The target, an HTH MerR-type domain-containing protein from Pseudomonadota, had this sequence: MNISQAAEKTGLSTKQIRDYEKAGLLPLPNRTQSGYRFYNEVDLDRLFFIGNARKVGFSLVQIAELLKLNDNPNRTSREVKQLTEQHIAELEQKINDLNEMLKLLKSWSRICCGNNSPECSILNGLRDH

The starting design, a 63-residue minibinder, had this one: DDDDEDDRFMLKIFEDMLYIARRNIRLNGGKNAAEIFRRYMDIFMDMFRAFLEWRRRKRRRRQ

Predicted starting complex, target first:
């Protein structure tokens, strides 16, 4: 199938598929006699793998690492688990940081009367050391 | 141009590799830093070699 059909079937954009080719996450595509990119079922399975990993926030470097493990018949489940747990810890830290930001903004917004006065508890909170 | 965009794409991947390597060293208590960095550099170098081959084919089509 062509790149547009592959994009539709996998839910990826054509730009995403080209980026994955640039980064070596896919083998360089076969081409038709007309010179158009051609994708087989092995290519689609790899695109689904990459797309699913992107959905949970893995970077392209981490996806390259995951593909390397997936392609290695001697891999251990411990190696995959360790990579995943490191990613979970990063996501949890980001959630905690966002929650603290949200908590501060909510407290300042609750105090602010929201009138035409130049006095603003939100700006005062940002000035405070 | 297109070549500048492609170079920025690979630079972003390199920066992501550095970030991930530093994070993994920190999470390992600073131990095995050289081994962890080398592992991620090897992953990046594989990606970069694939990028150079991709660019070589693109440039041949221009000629």
């Amino acid at each position: 199938m062509n790149i547009s059909q592959a994009a539709e079937k996998t839910g990826l954009s054509t730009k995403q598929i080209r980026d994955y080719e640039k980064a070596g996450l896919l083998p360089l595509p076969n081409r038709t006699q007309s010179g158009y990119r051609f994708y087989n079922e092995v290519d689609l399975d790899r695109l689904f793998f990459i797309g699913n990993a992107r959905k949970v926030g893995f970077s392209l470097v981490q996806i390259a690492e995951l593909l390397k493990l997936n392609d290695n018949p001697n891999r251990t489940s411990r190696e995959v688990k360790q990579l995943t747990e490191q990613h979970i810890a990063e996501l949890e830290q980001k959630i905690n940081d966002l929650n603290e930001m949200l908590k501060l903004l909510k407290s300042w917004s609750r105090i602010c009367c929201g009138n035409n006065s130049p006095e603003c508890s939100i700006l005062n909170g940002l000035r405070d050391h | 141009d297109d070549d500048d965009e492609d170079d920025r794409f690979m630079l972003k991947i390199f920066e992501d590799m550095l970030y991930i390597a530093r994070r993994n060293i920190r999470l390992n208590g600073g131990k095995n830093a050289a081994e962890i960095f080398r592992r991620y550099m090897d992953i990046f170098m594989d990606m970069f070699r694939a990028f150079l081959e991709w660019r070589r084919r693109k440039r041949r089509r221009r000629q």

The binder laid two helices across a largely helical site. Its Phe9 and Met47 covered a nonpolar patch formed by the target's Ala23, Leu60, Val61 and Ala64. To one side lay the target's Lys22 and the loop residues Leu28 and Arg31; elsewhere its Glu65, Lys68, Gln86 and Glu90 offered polar partners.

All structures, and all verdicts on whether binding rose, fell or held, came from computation rather than experiment. Each step made several substitutions in the incumbent, the best design so far.

## Step 1

E5W+Y19N+N24V+E53Y changed two hydrogen-bonding residues: Tyr19, paired with the target's Glu90, and Asn24, paired with its Gln86. Glu5 and Glu53 only grazed the target. The set was expected to reduce affinity greatly and was dropped. No reliable pose emerged, but valine cannot hydrogen-bond through its side chain, and asparagine may have fallen short of tyrosine's reach.

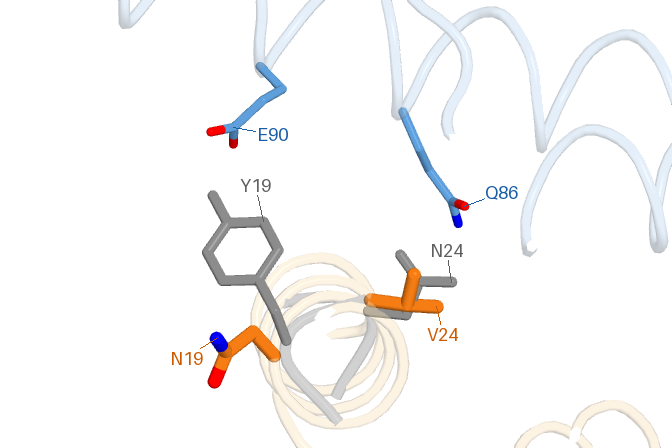
Y19N+N24V on the incumbent's pose near target Gln86 and Glu90, with old side chains gray, new ones orange and target residues blue. Throughout, dashed lines are the polar contacts of just the one model drawn; the text counts only contacts that most of the models share.

## Step 2

In I13V+I20V+R23V+I43M, the outgoing residues all lay against the target: Ile13 on Leu60, Ile20 on Val61 and Gln62, Arg23 on Glu90, and Ile43 on Glu65. The combination was predicted to destabilize the complex and was discarded. Met43 reached further, adding target Val61 and Ala64, but Val13 and Val20 made less contact than before. Val23 still touched target Glu90 without an opposing charge, one possible cost.

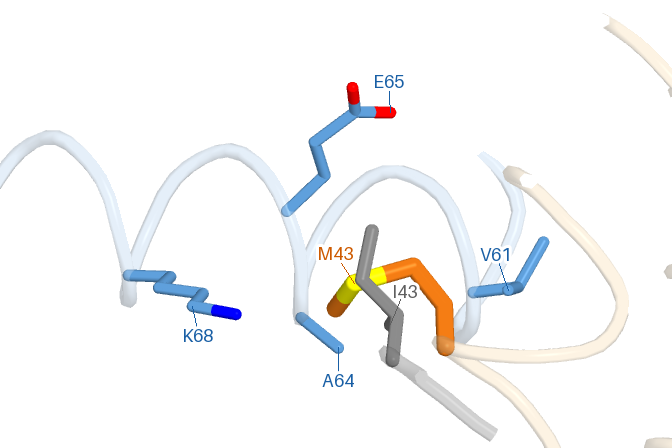
I43M beside target Val61, Ala64, Glu65 and Lys68.

## Step 3

I13V+E15L+A50R altered Ile13, on the target's Leu60; Glu15, which had no lasting contact; and Ala50, which brushed the target's Lys22 and Gly24. A large loss of affinity was predicted, with no dependable pose, so the incumbent stayed. A long, positive arginine may have fitted poorly so near the target's backbone and lysine.

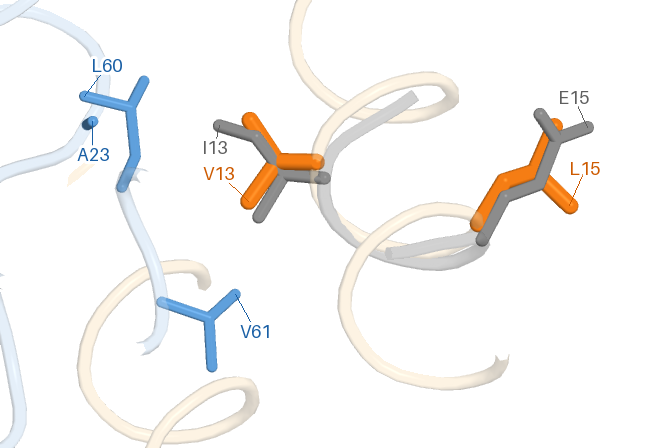
I13V+E15L near target Ala23, Leu60 and Val61.

## Step 4

F9Y+I20K+R23M+R61F included Phe9, which rested on the target's Asp19, Lys22, Ala23 and Leu60. Ile20 and Arg23 sat on target Val61, Gln62 and Glu90, while Arg61 lay near the like-charged target Arg31 and Arg37. Strong destabilization was predicted, and the variant was rejected. Its placement was uncertain, but a hydroxyl at position 9 and a charge at 20 plausibly disturbed nonpolar packing.

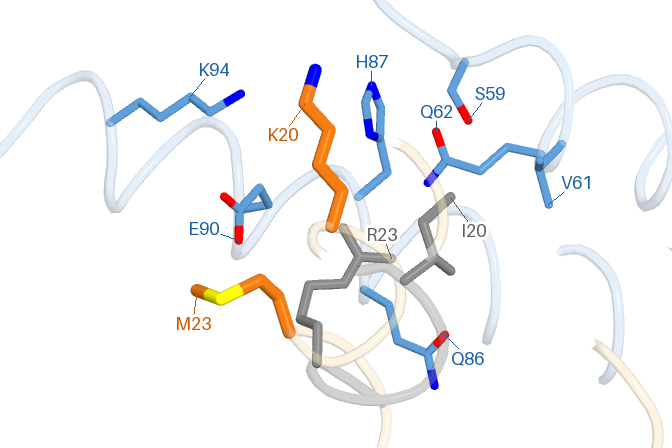
I20K+R23M on the incumbent's pose, near target Val61, Gln62 and Glu90.

## Step 5

Of the residues replaced in D16T+L27V+R39D+A50G, only Leu27 pressed on the target, at Gln86. Asp16, Arg39 and Ala50 lightly touched its Val61, Glu65 and Lys22, respectively. Affinity was expected to fall steeply, and nothing was kept. With no trustworthy pose, chemistry offered only clues: Asp39 could repel target Glu65, and glycine tends to weaken helices.

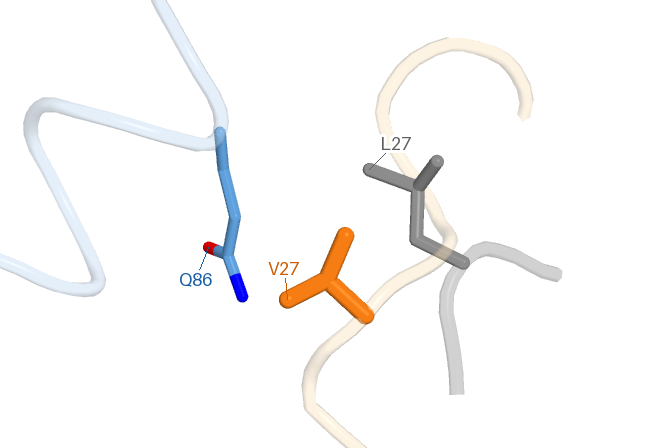
L27V on the incumbent's pose, beside target Gln86.

## Step 6

F9I+M10K+L27V+Y40F changed Phe9 on the nonpolar patch, Leu27 on target Gln86, and Met10, which lacked a steady partner. Tyr40 had lain on target Val61 and hydrogen-bonded to target Glu65. The set was predicted to destabilize the complex severely and was set aside. No pose was convincing; losing the ring at 9 or the hydroxyl at 40 could each have contributed.

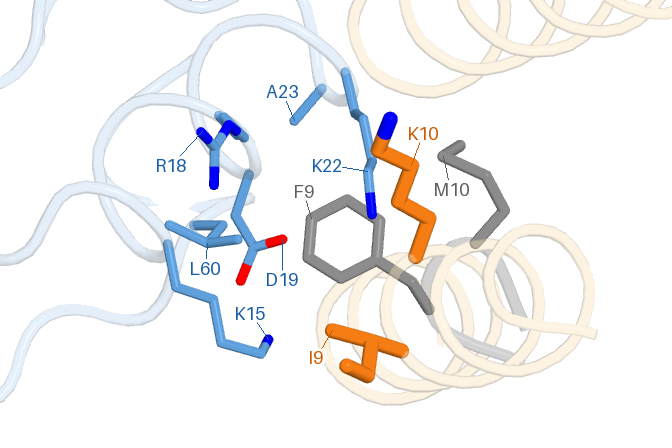
F9I+M10K on the incumbent's pose, near target Asp19, Lys22, Ala23 and Leu60.

## Step 7

Y19A+D46E+M47F+R61E replaced Tyr19, bonded to target Glu90; Asp46, salt-bridged to target Lys68; Met47, on the nonpolar patch; and Arg61, against target Arg31. Expected affinity dropped sharply, leaving the incumbent in place. The variant had no credible pose. A rigid ring perhaps could not follow the surface as flexible methionine did, and any benefit from reversing the charge at 61 was not apparent.

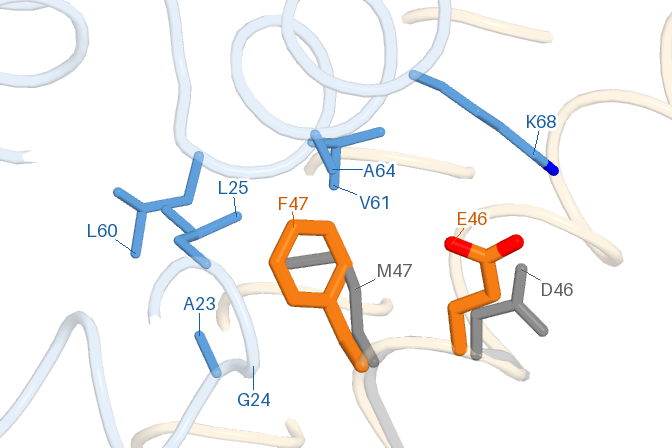
D46E+M47F on the incumbent's pose, near target Ala23, Leu60, Val61, Ala64 and Lys68.

## Step 8

F9T+N24S+F51I+R61V exchanged Phe9 and Phe51, both touching the target's Lys22, along with Asn24 at its Gln86 and Arg61 at its Arg31. The predicted complex was far less stable, without a settled pose, and the variant was dropped. Removing both rings probably left the lysine's hydrocarbon stem poorly covered.

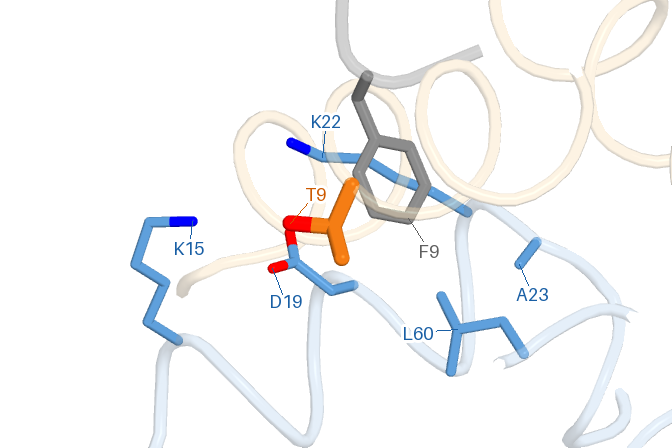
F9T on the incumbent's pose, near target Asp19, Lys22, Ala23 and Leu60.

## Step 9

F9R+R23K+A50K involved Phe9 and Ala50, both near target Lys22, and Arg23, on target Glu90. These substitutions were expected to reduce affinity drastically and were not retained. Although the binding geometry was unresolved, bringing two positive charges toward that lysine seemed a likely liability.

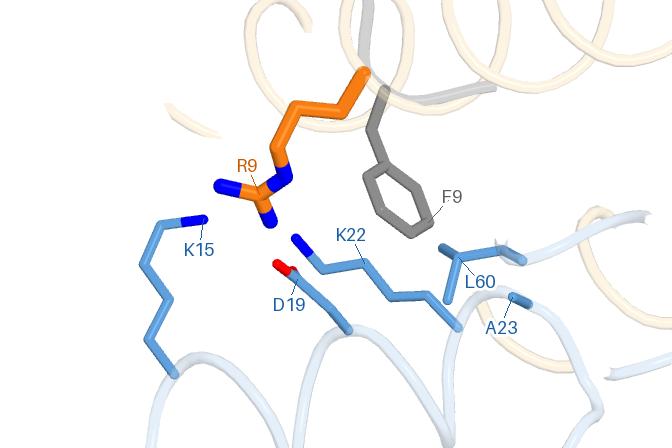
F9R on the incumbent's pose, near target Asp19, Lys22, Ala23 and Leu60.

## Step 10

F9L+R23M+I43K+A50D revisited those three positions and added Ile43, which lay on target Glu65. Major destabilization was predicted, with no reliable pose, and the incumbent stood. Lys43 and Asp50 offered charges opposite to their target neighbors, yet these may not have compensated for lost packing, or may not have fitted.

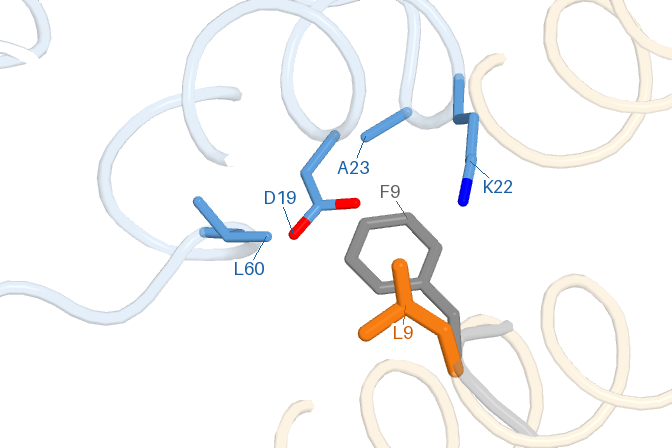
F9L on the incumbent's pose, near target Asp19, Lys22, Ala23 and Leu60.

## Step 11

D6G+Y19K+R39A+R57K changed Asp6, salt-bridged to target Lys22, and Tyr19, bonded to target Glu90. Arg39 grazed the target's Glu65, and Arg57 rested on its Leu28. Affinity was expected to be much lower, so the set was discarded. No clear pose resulted, but Gly6 necessarily gave up the salt bridge and may have loosened the helix.

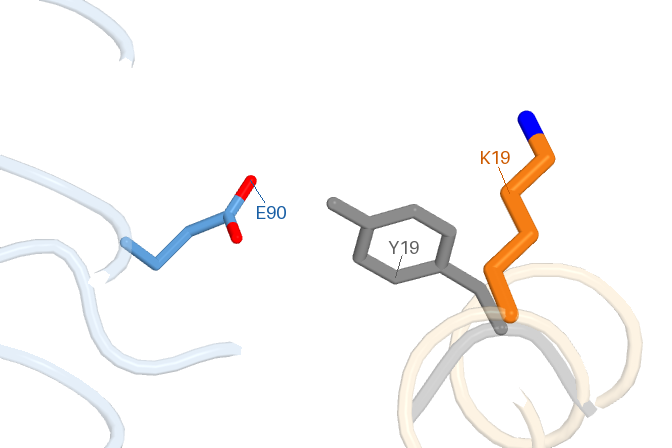
Y19K on the incumbent's pose, beside target Glu90.

## Step 12

K12F+I20V+D42S+W54F combined two positions without steady contacts, Lys12 and Asp42, with Ile20, on target Val61 and Gln62, and Trp54, on target Glu21, Lys22 and Leu28. It was expected to enhance affinity and became the incumbent.

Phe54 kept the target's Lys22 and Leu28, Val20 kept its Gln62, Ser42 brushed its Lys68, and Phe12 found no partner. The unchanged Asp16 now hydrogen-bonded to target Ser59 and the backbone of target Val61. Smaller side chains perhaps let the helices settle differently, though I20V had also been part of the setback in step 2.

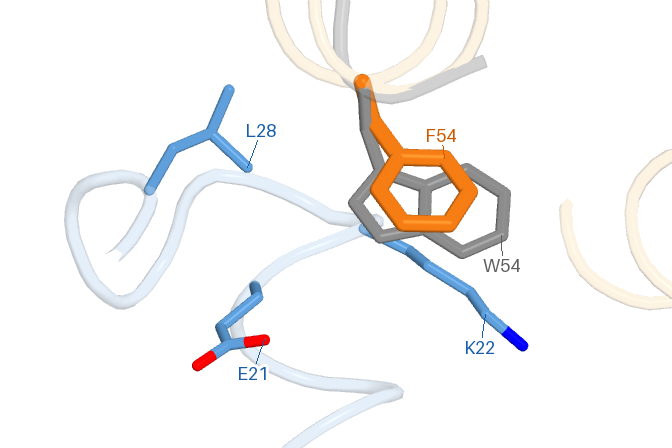
W54F beside target Glu21, Lys22 and Leu28.

## Step 13

I13K+A50I+R61E altered Ile13 on target Leu60, Ala50 skimming target Lys22 through Gly24, and Arg61 on target Arg31. The trio was predicted to destabilize the complex greatly and was rejected. Its pose was indeterminate; a charge against leucine, or crowding at position 50, may have outweighed any relief from arginine repulsion.

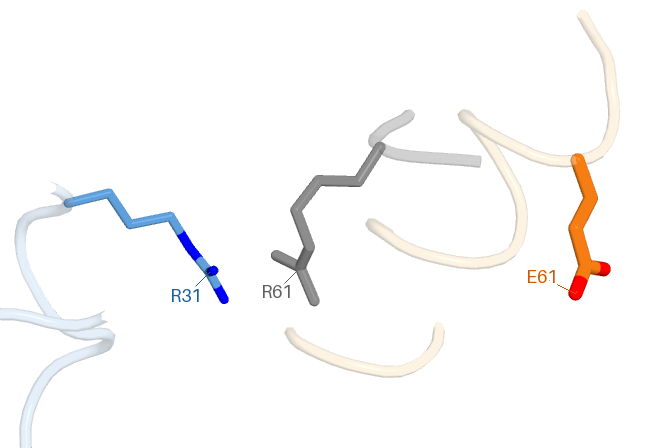
R61E on the incumbent's pose, beside target Arg31.

## Step 14

M10F+M17F+N24Q replaced Met10, still without a regular contact; Met17, on target Val61; and Asn24, bonded to target Gln86. The prediction was a more stable complex, and all three were carried forward.

Gln24 preserved the hydrogen bond, while Phe17 only grazed target Val61 and Phe10 held no steady contact. Arg23 gained a salt bridge to target Glu90, and Val20 reached target Val61. Meanwhile Asp46 lost its salt bridge, and Tyr40 and Met47 each lost some packing. The longer amide may have allowed a favorable shift, but no substitution was tested alone.

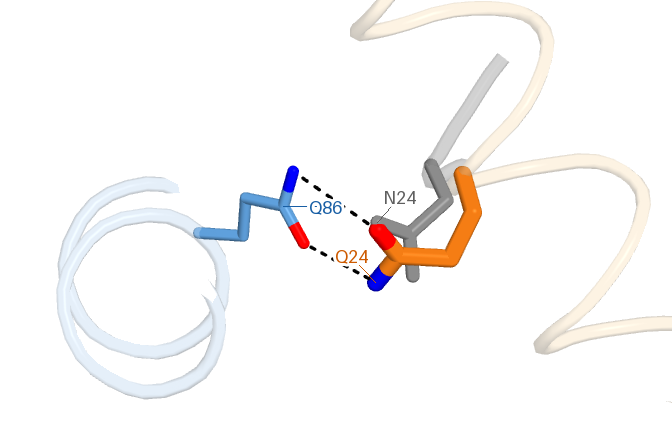
N24Q beside target Gln86.

## Step 15

Q24M+M47L+A50E+R61K changed Gln24 at target Gln86, Met47 on target Ala23, Val61 and Ala64, Ala50 near target Gly24, and Arg61 at target Arg31. A steep decline in affinity was expected, and the incumbent remained. With no secure pose, the suspects included the lost amide, branching at 47 and bulk at 50.

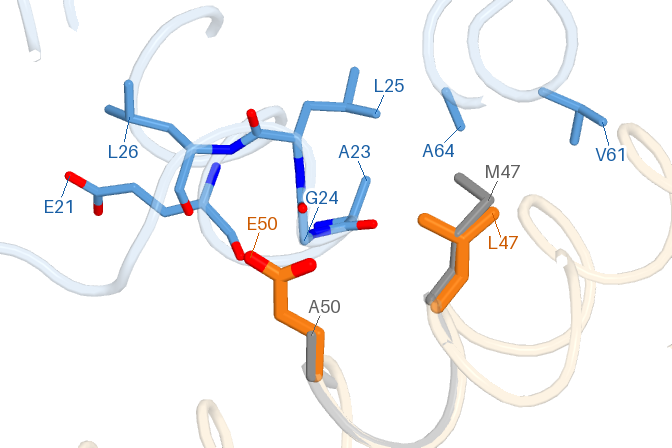
M47L+A50E on the incumbent's pose, near target Ala23, Gly24, Val61 and Ala64.

## Step 16

F17H+V20I+L27T+E53D replaced Phe17 and Val20, both at target Val61, plus Leu27 on target Gln86 and Glu53, now on target Leu28. It was predicted to destabilize the complex heavily and was dropped, having given no dependable pose. The earlier contacts did not explain so large a loss, especially as Ile20 had been accommodated before.

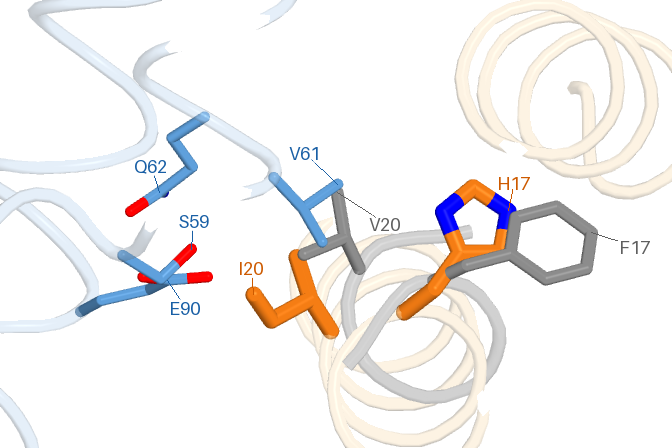
F17H+V20I near target Ser59, Val61, Gln62 and Glu90.

## Step 17

F12A+I13V+L27N+R55K changed Ile13 on target Leu60 and Leu27 on target Gln86; Phe12 and Arg55 had no lasting contacts. Expected affinity rose, making this the new incumbent.

Val13 only brushed target Leu60 and Val61, and the other new residues had no steady partners. However, Asp16 added a hydrogen bond to the backbone of target Leu60, and Met47 regained its packing on that leucine. Less bulk may have allowed a closer fit here, although I13V had accompanied predicted losses in steps 2 and 3.

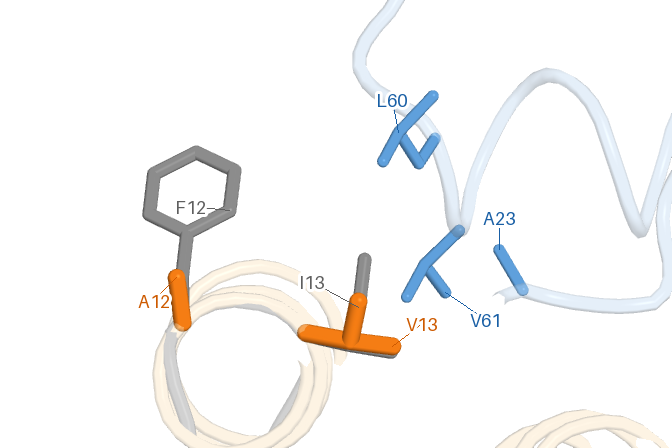
F12A+I13V near target Ala23, Leu60 and Val61.

## Step 18

D7N+F10M+D16E+A50R included Asp16, bonded to the target's Ser59 and the backbone of its Leu60 and Val61. Phe10 and Ala50 grazed target Lys22, and Asp7 had no steady contact. The set was expected to reduce affinity sharply and was rejected. No pose was reliable, but glutamate's extra carbon could have misplaced the carboxylate, and Arg50 was again suspect.

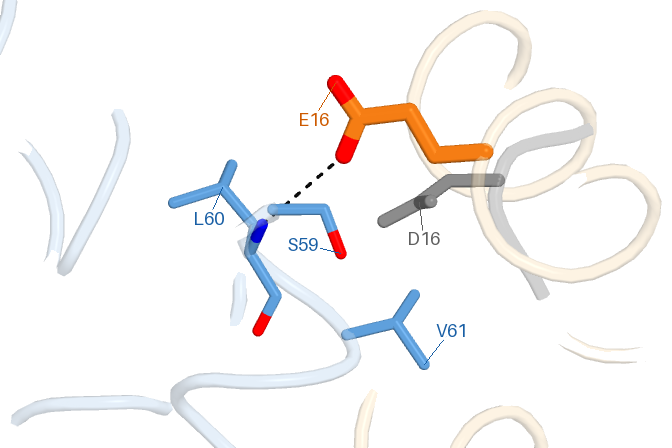
D16E beside target Ser59, Leu60 and Val61.

## The resulting design

The best design came from step 17 and carried M10F+K12A+I13V+M17F+I20V+N24Q+L27N+D42S+W54F+R55K. Its modelled interface was confident, and its expected affinity was far above that of the start.

Its sequence was: DDDDEDDRFFLAVFEDFLYVARRQIRNNGGKNAAEIFRRYMSIFMDMFRAFLEFKRRKRRRRQ

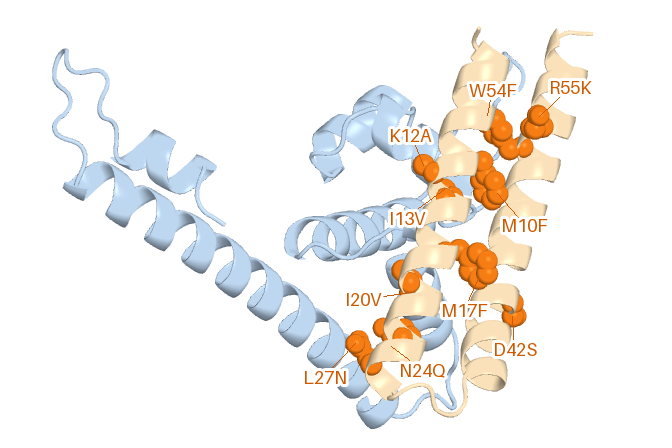
The final complex, with the target pale blue, the binder pale orange and side chains differing from the start as orange spheres.

Because substitutions always came in groups, the preferences at single positions remained inferences. The predictions favored Phe9 and flexible Met47 on the target's nonpolar patch, Val20 against its Val61 and Gln62, and aromatic Phe51 and Phe54 along its Lys22, with Phe54, Glu53 and Arg57 covering its Leu28.

Around this core, they favored well-placed polar groups: short, acidic Asp16 at the target's Ser59 and the adjoining backbone, Asp6 at its Lys22, Arg23 at its Glu90, and an amide at position 24 for its Gln86. Arg39, Tyr40 and Ile43 met the target's Glu65 with a salt bridge, a hydrogen bond and packing.

The predictions argued against replacing Phe9, Met47 or the small Ala50, and against putting lysine at position 13 or 20. Every set that changed Tyr19 or Arg61 also fared badly, even though Arg61 faced like charges. Conservative changes that kept the core packing and polar partners were the favored route.